# Side-chain recognition between a minibinder and a methyltransferase domain

The target was a bacterial methylated-DNA-[protein]-cysteine S-methyltransferase DNA binding domain-containing protein.

Target sequence: MSFSSAVIDIVRSIPRGSVASYGQIAIMAGNPRGARGVVWILRSSSRKYDLPWHRVLRVDGCIALRSGDGREEQISLLEAEGVPAPAGRVDMLTYRWNPRKMQNS

Starting minibinder: LSPRIRRIIRRLVRVARRQPGNVRRRTLRLLRRLAAAFAARDKDTALFTANDIFEVWEDNGVPVDELDRIMTQAFDQFFKELGQ

The predicted pose of the binder on its target:
Amino acid sequence: MSFSSAVIDIVRSIPRGSVASYGQIAIMAGNPRGARGVVWILRSSSRKYDLPWHRVLRVDGCIALRSGDGREEQISLLEAEGVPAPAGRVDMLTYRWNPRKMQNS
Amino acid sequence: LSPRIRRIIRRLVRVARRQPGNVRRRTLRLLRRLAAAFAARDKDTALFTANDIFEVWEDNGVPVDELDRIMTQAFDQFFKELGQ
């Protein structure tokens, strides 16, 4: 599976009400150093593949998008899912997707 | 290679030429590989090659802000031309 296809599949799998970091997606897609590639794939492919791009953030919980460039939309979409994003920051301790650990607990 | 992407690559070359010795040489080599990957419409090779450039800069303590801005424009244009 290509890195681009893996990123798309993984992002599609993030459940409503959970978030992931760009680095988390890159690790899961098989390239731990590919976080910038995840950003570029999401910028270009989210509309085409109807991806929940709003569920992907920086590792510190900050929204990477600038005002006027999708930031306000991302905040609105997250809050509609019950994920607070005050001032564009999500509590990653609470909302970060943990797919493998959650399965066994 | 489209004229718009070629123009953005020339901007990346100018930024690379301002860098010291080994960073400059390695970046210029990788930019030729990046241009070839763009011309071949090879998404994964382009993404991996761009990542290698960032690793060269970061491993040598060179600030990446300008590189990141221009590289993001390059990928925005590349994916637009791919129809994505």

Every structure and outcome described here was computed, and none was measured.

## Around target W40 and R33

Round 1 made the substitution F79W in helix 4 of the binder, where phenylalanine rested against target W40 and S44. Computed binding fell sharply. The tryptophan touched target I41 and S44 and hydrogen-bonded to S44 and the W40 backbone, but no longer lay against W40. The larger ring probably fitted poorly, and its hydrogen bonds did not compensate.

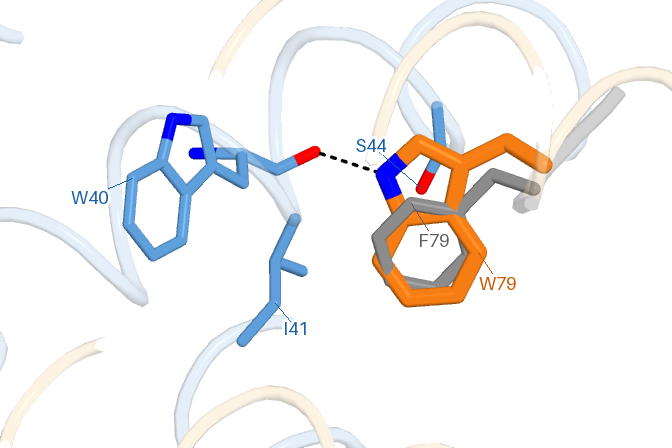
F79W beside target W40, I41 and S44, with the old side chain in gray, the new one in orange and target residues in blue. Each close-up shows one of several predicted models, with close polar atoms joined by dashes; a bond that most other predictions lack is treated as absent in the text.

Round 2 tried N51S in helix 3, replacing an asparagine that only grazed target R33 and G34. The change was predicted to be harmless but brought no gain, so it was not kept. Serine brushed the same residues and target N31, apparently exchanging one marginal contact for another.

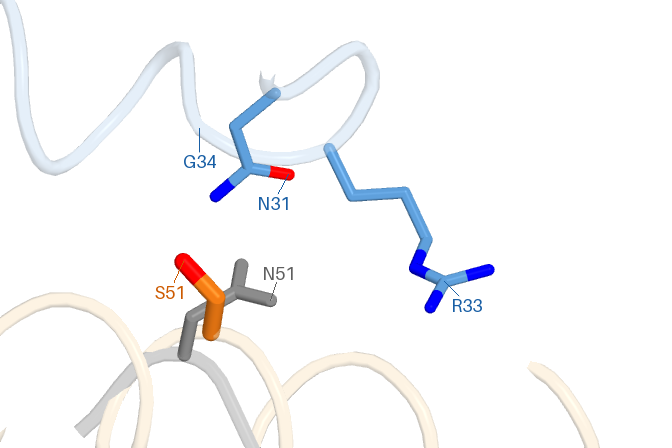
N51S with target N31, R33 and G34.

In round 3, M71Y replaced a helix 4 methionine that leaned on target W40. Computed binding went down steeply. Tyrosine still touched W40, and binder N51 gained a hydrogen bond to the target R33 backbone, but binder T72 lost both its hydrogen bond and its packing with W40. The rigid ring may have disturbed a fit that flexible methionine allowed.

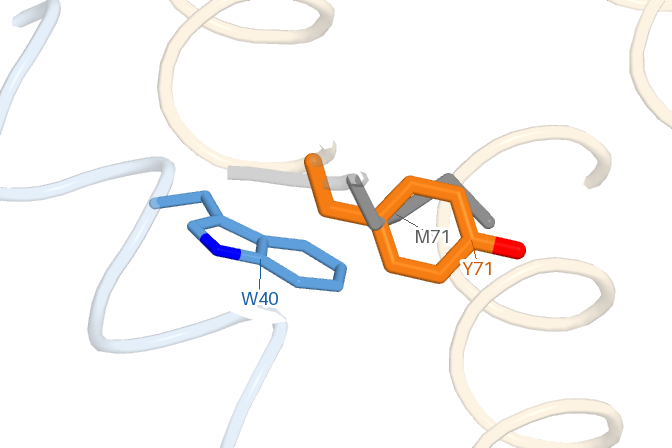
M71Y with target W40.

## Polar contacts at the target's N-terminus and R36

Binder D44, in helix 3, touched target F3 and hydrogen-bonded to the backbone of F3 and S4 and to the S4 side chain. Round 4 introduced D44N, which was predicted to be very harmful. Asparagine lost those bonds and touched only target S2, while binder L47 lost contact with target G37. A carboxylate suits the exposed backbone NH groups at the start of a helix, which probably explains why a neutral amide could not stand in.

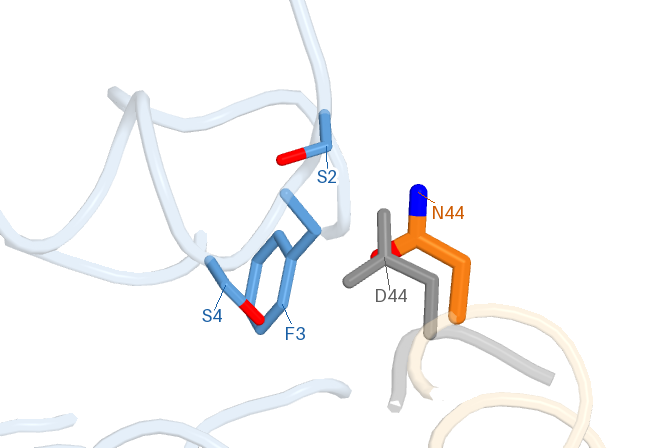
D44N with target S2, F3 and S4.

Round 5 made the same chemical change in helix 4 with D68N, at an aspartate that formed a salt bridge with target R36. Computed binding held about level, and the starting design remained the best design so far. Asparagine hydrogen-bonded to R36, and binder N51 gained a bond to the target R33 backbone. A neutral partner may have sufficed because binder E58 also paired with R36.

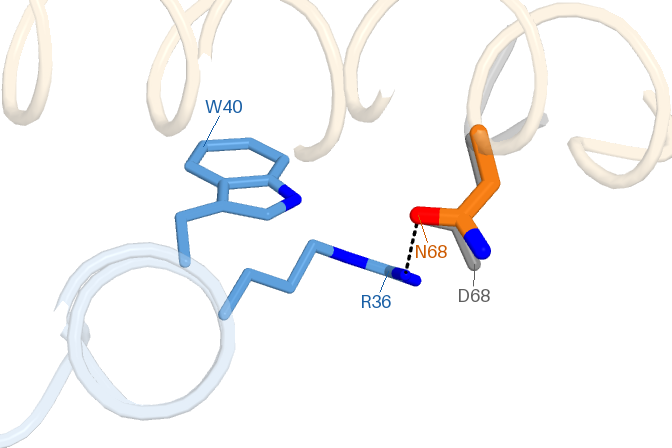
D68N with target R36 and W40.

Round 6 reversed a charge in helix 3 with K43E, where lysine had scarcely reached target S4. Computed binding went up, and the substitution was carried forward. Glutamate hydrogen-bonded to S4 as binder D44 gave up its bonds to that residue, and the backbone of binder G83 gained a bond to target K48. An acid plausibly suited the partial positive charge at the start of the target helix better than lysine had.

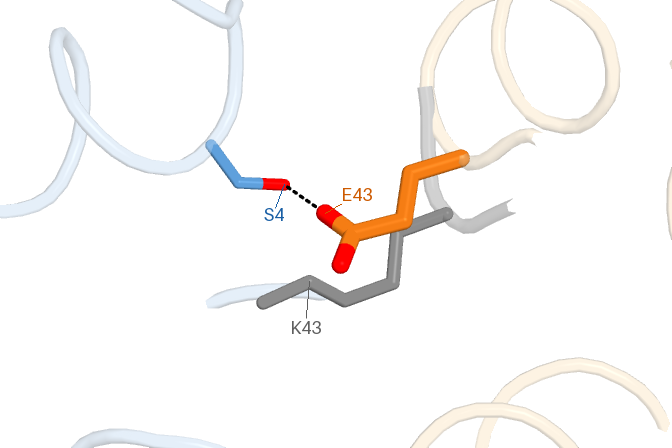
K43E with target S4.

## Along the target helix from R36 to S44

In the best design so far, binder L47 of helix 3 sat against target W40 and I41. Round 7 enlarged it with L47F, and a large drop in computed binding followed. Phenylalanine kept both contacts and added target F3 and G37. The contacts alone did not explain the loss, although the ring may have been too bulky for the space.

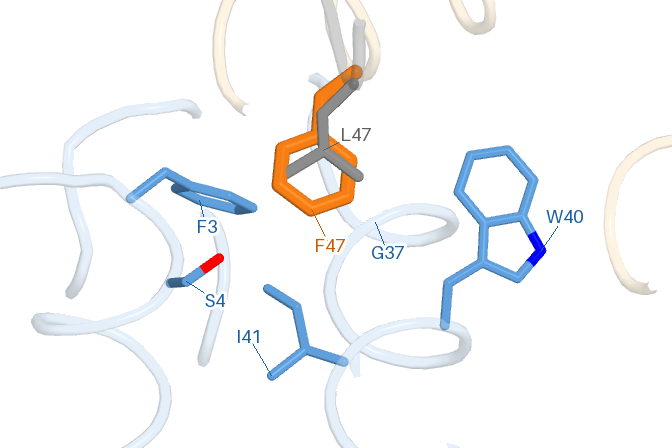
L47F with target F3, S4, G37, W40 and I41.

Round 8 tested D76Y at a helix 4 aspartate that formed a salt bridge with target R43. This was predicted to be harmful. Tyrosine lay against target S44 instead, and binder D44, L47 and F48 lost their packing with target S2, I41 and F3, respectively. The missing charge pair was the likeliest cause.

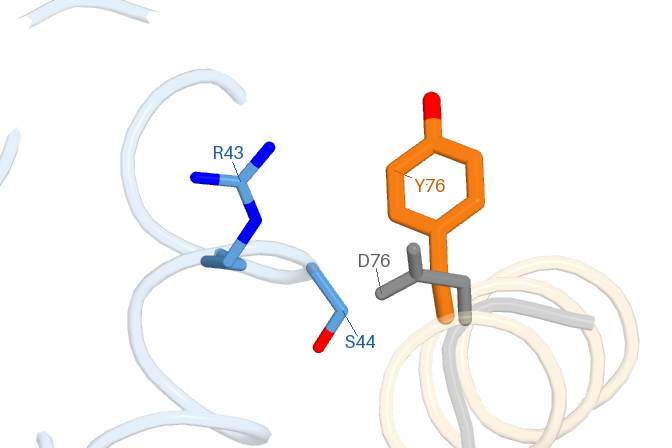
D76Y with target R43 and S44.

Round 9 replaced the same partner of target R43 with a smaller hydrophobic residue, in D76L. Computed binding declined. Leucine touched target W40, R43 and S44, and binder L47 reached target F3, but the helix 3 contacts lost with tyrosine were lost again. Added nonpolar contact apparently could not replace the salt bridge.

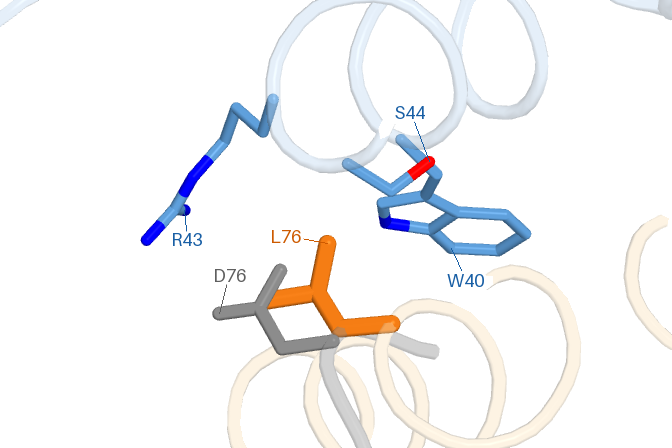
D76L with target W40, R43 and S44.

In round 10, F79L shrank the binder phenylalanine, which by then touched target W40, I41 and S44. Computed binding went down. Leucine kept these neighbors, although the same helix 3 contacts with target S2, I41 and F3 disappeared. Taken with the tryptophan result, this suggested that the site favored the particular size and flat shape of phenylalanine.

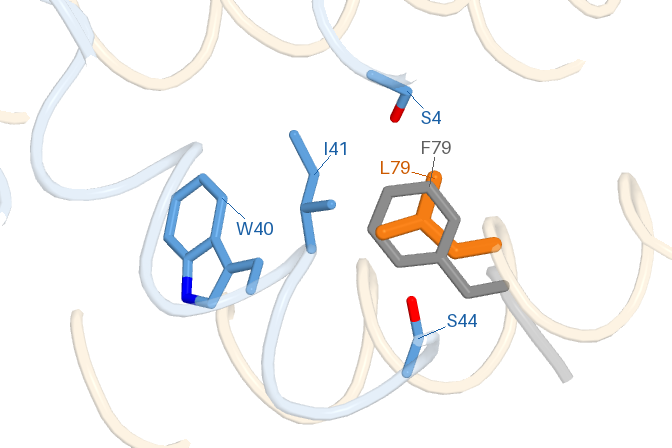
F79L with target S4, W40, I41 and S44.

Binder T72, in helix 4, hydrogen-bonded to target W40 and nestled against both W40 and R43. The round 11 substitution, T72E, was predicted to be harmful. Glutamate stayed against R43 and formed a salt bridge with it, but let go of W40. The new charge pair seemed to be worth less than threonine's hold on the tryptophan.

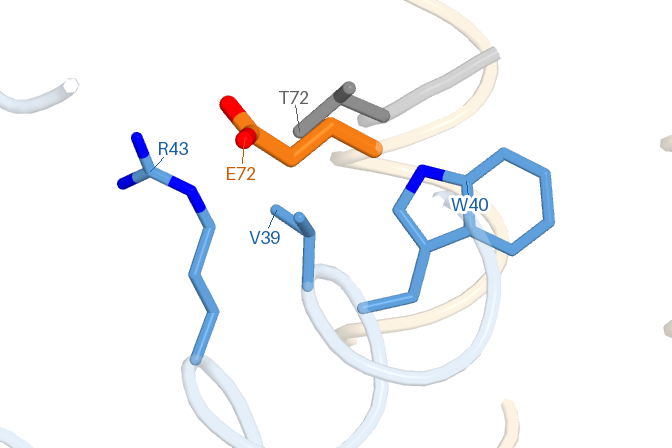
T72E with target V39, W40 and R43.

Round 12 brought E58K to helix 3, where glutamate made a salt bridge with target R36. The substitution lowered computed binding. Lysine placed a positive charge near the arginine, probably turning attraction into repulsion, and binder N51 no longer rested against target R33.

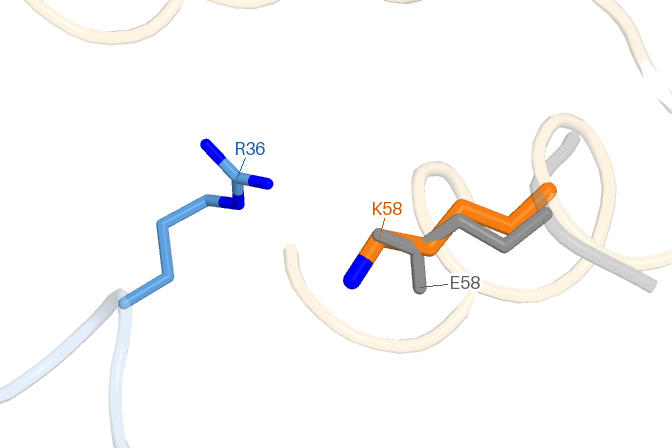
E58K with target R36.

In round 13, A50V enlarged a helix 3 alanine that abutted target W40. Computed binding fell. Valine still touched W40 and binder L47 reached target F3, but binder D44, L47 and F48 lost their packing with target S2, I41 and F3, respectively. There may have been too little room beside the tryptophan for a branched side chain.

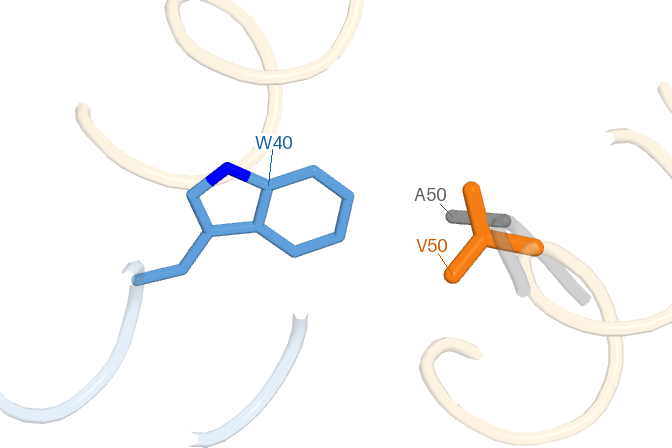
A50V with target W40.

## The target loop at N31 and R33

Round 14 tried N51D. In the best design so far, this binder asparagine lay against target R33 and hydrogen-bonded to its backbone. The substitution was predicted to be helpful and was kept alongside K43E. Aspartate stayed against R33 and hydrogen-bonded to target N31 instead. Since serine had made little difference, the gain plausibly came from this bond and from a negative charge near the arginine. Binder L47, F48 and E55 lost packing with target I41, F3 and R33, respectively, so the I41 and F3 losses seen earlier need not have been damaging in themselves.

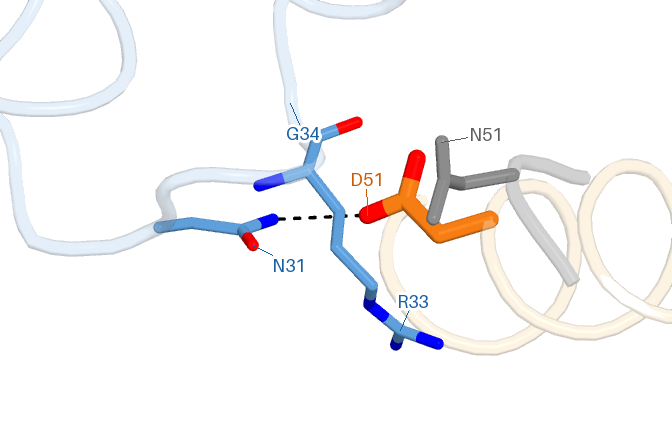
N51D with target N31, R33 and G34.

## Near target K48 and R43

Round 15 placed Q84E at the binder's C-terminus. The glutamine had touched target K48 in the starting design but now had no stable partner. Computed binding was essentially unchanged, and the substitution was left out. Glutamate found no lasting contact either, perhaps because the chain end was mobile.

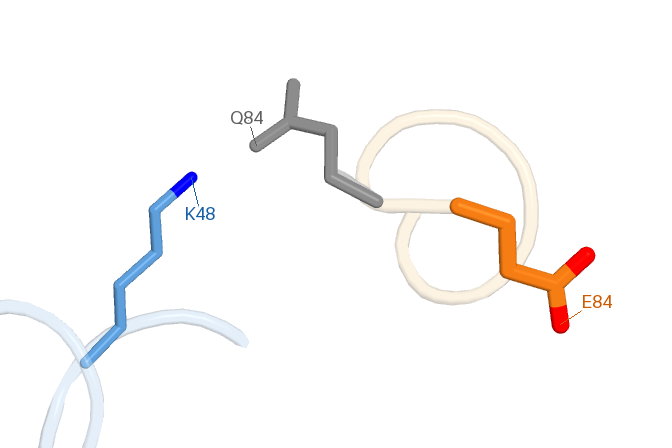
Q84E with target K48.

In round 16, D76N neutralized the binder aspartate paired with target R43 while nearly preserving its shape. Computed binding decreased. Asparagine touched R43 without a salt bridge, and binder T72 lost contact with that arginine. Together with the tyrosine and leucine results, this pointed to charge as the important property at position 76.

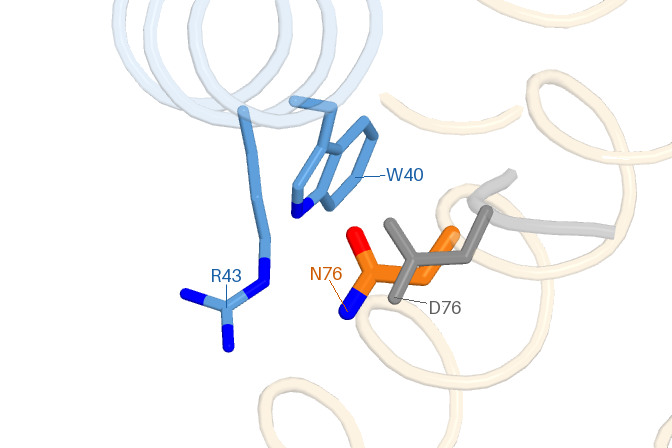
D76N with target W40 and R43.

## The whole interface

The best design overall was K43E+N51D. Its computed binding was far above that of the starting design, and its interface was predicted with confidence.

Final sequence: LSPRIRRIIRRLVRVARRQPGNVRRRTLRLLRRLAAAFAARDEDTALFTADDIFEVWEDNGVPVDELDRIMTQAFDQFFKELGQ

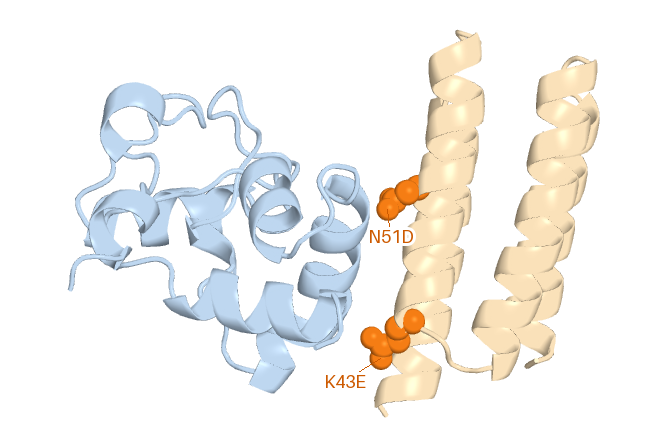
The final complex, with the target in pale blue, the binder in pale orange and the side chains of K43E+N51D as orange spheres.

The predictions favored a closely fitted pocket around target W40, built from binder L47, A50, F54, M71, T72, F75 and F79. Among the residues compared, they preferred leucine at 47, small alanine at 50, flexible methionine at 71, hydrogen-bonding threonine at 72 and phenylalanine at 79. Positions 54 and 75 were not varied.

Around that pocket they favored acidic binder residues with definite partners: E43 and D44 at the start of the target's first helix, D51 beside target N31 and R33, E58 opposite target R36, and D76 opposite target R43. Binder D52 and E55 also formed salt bridges with target R33, though neither was tested. Charge appeared to matter little at binder positions 68 and 84.

The changes predicted to be worth avoiding were extra bulk around target W40, a smaller residue at binder position 79, loss of the contact between binder T72 and W40, neutral residues at binder positions 44 and 76, and a positive charge facing target R36.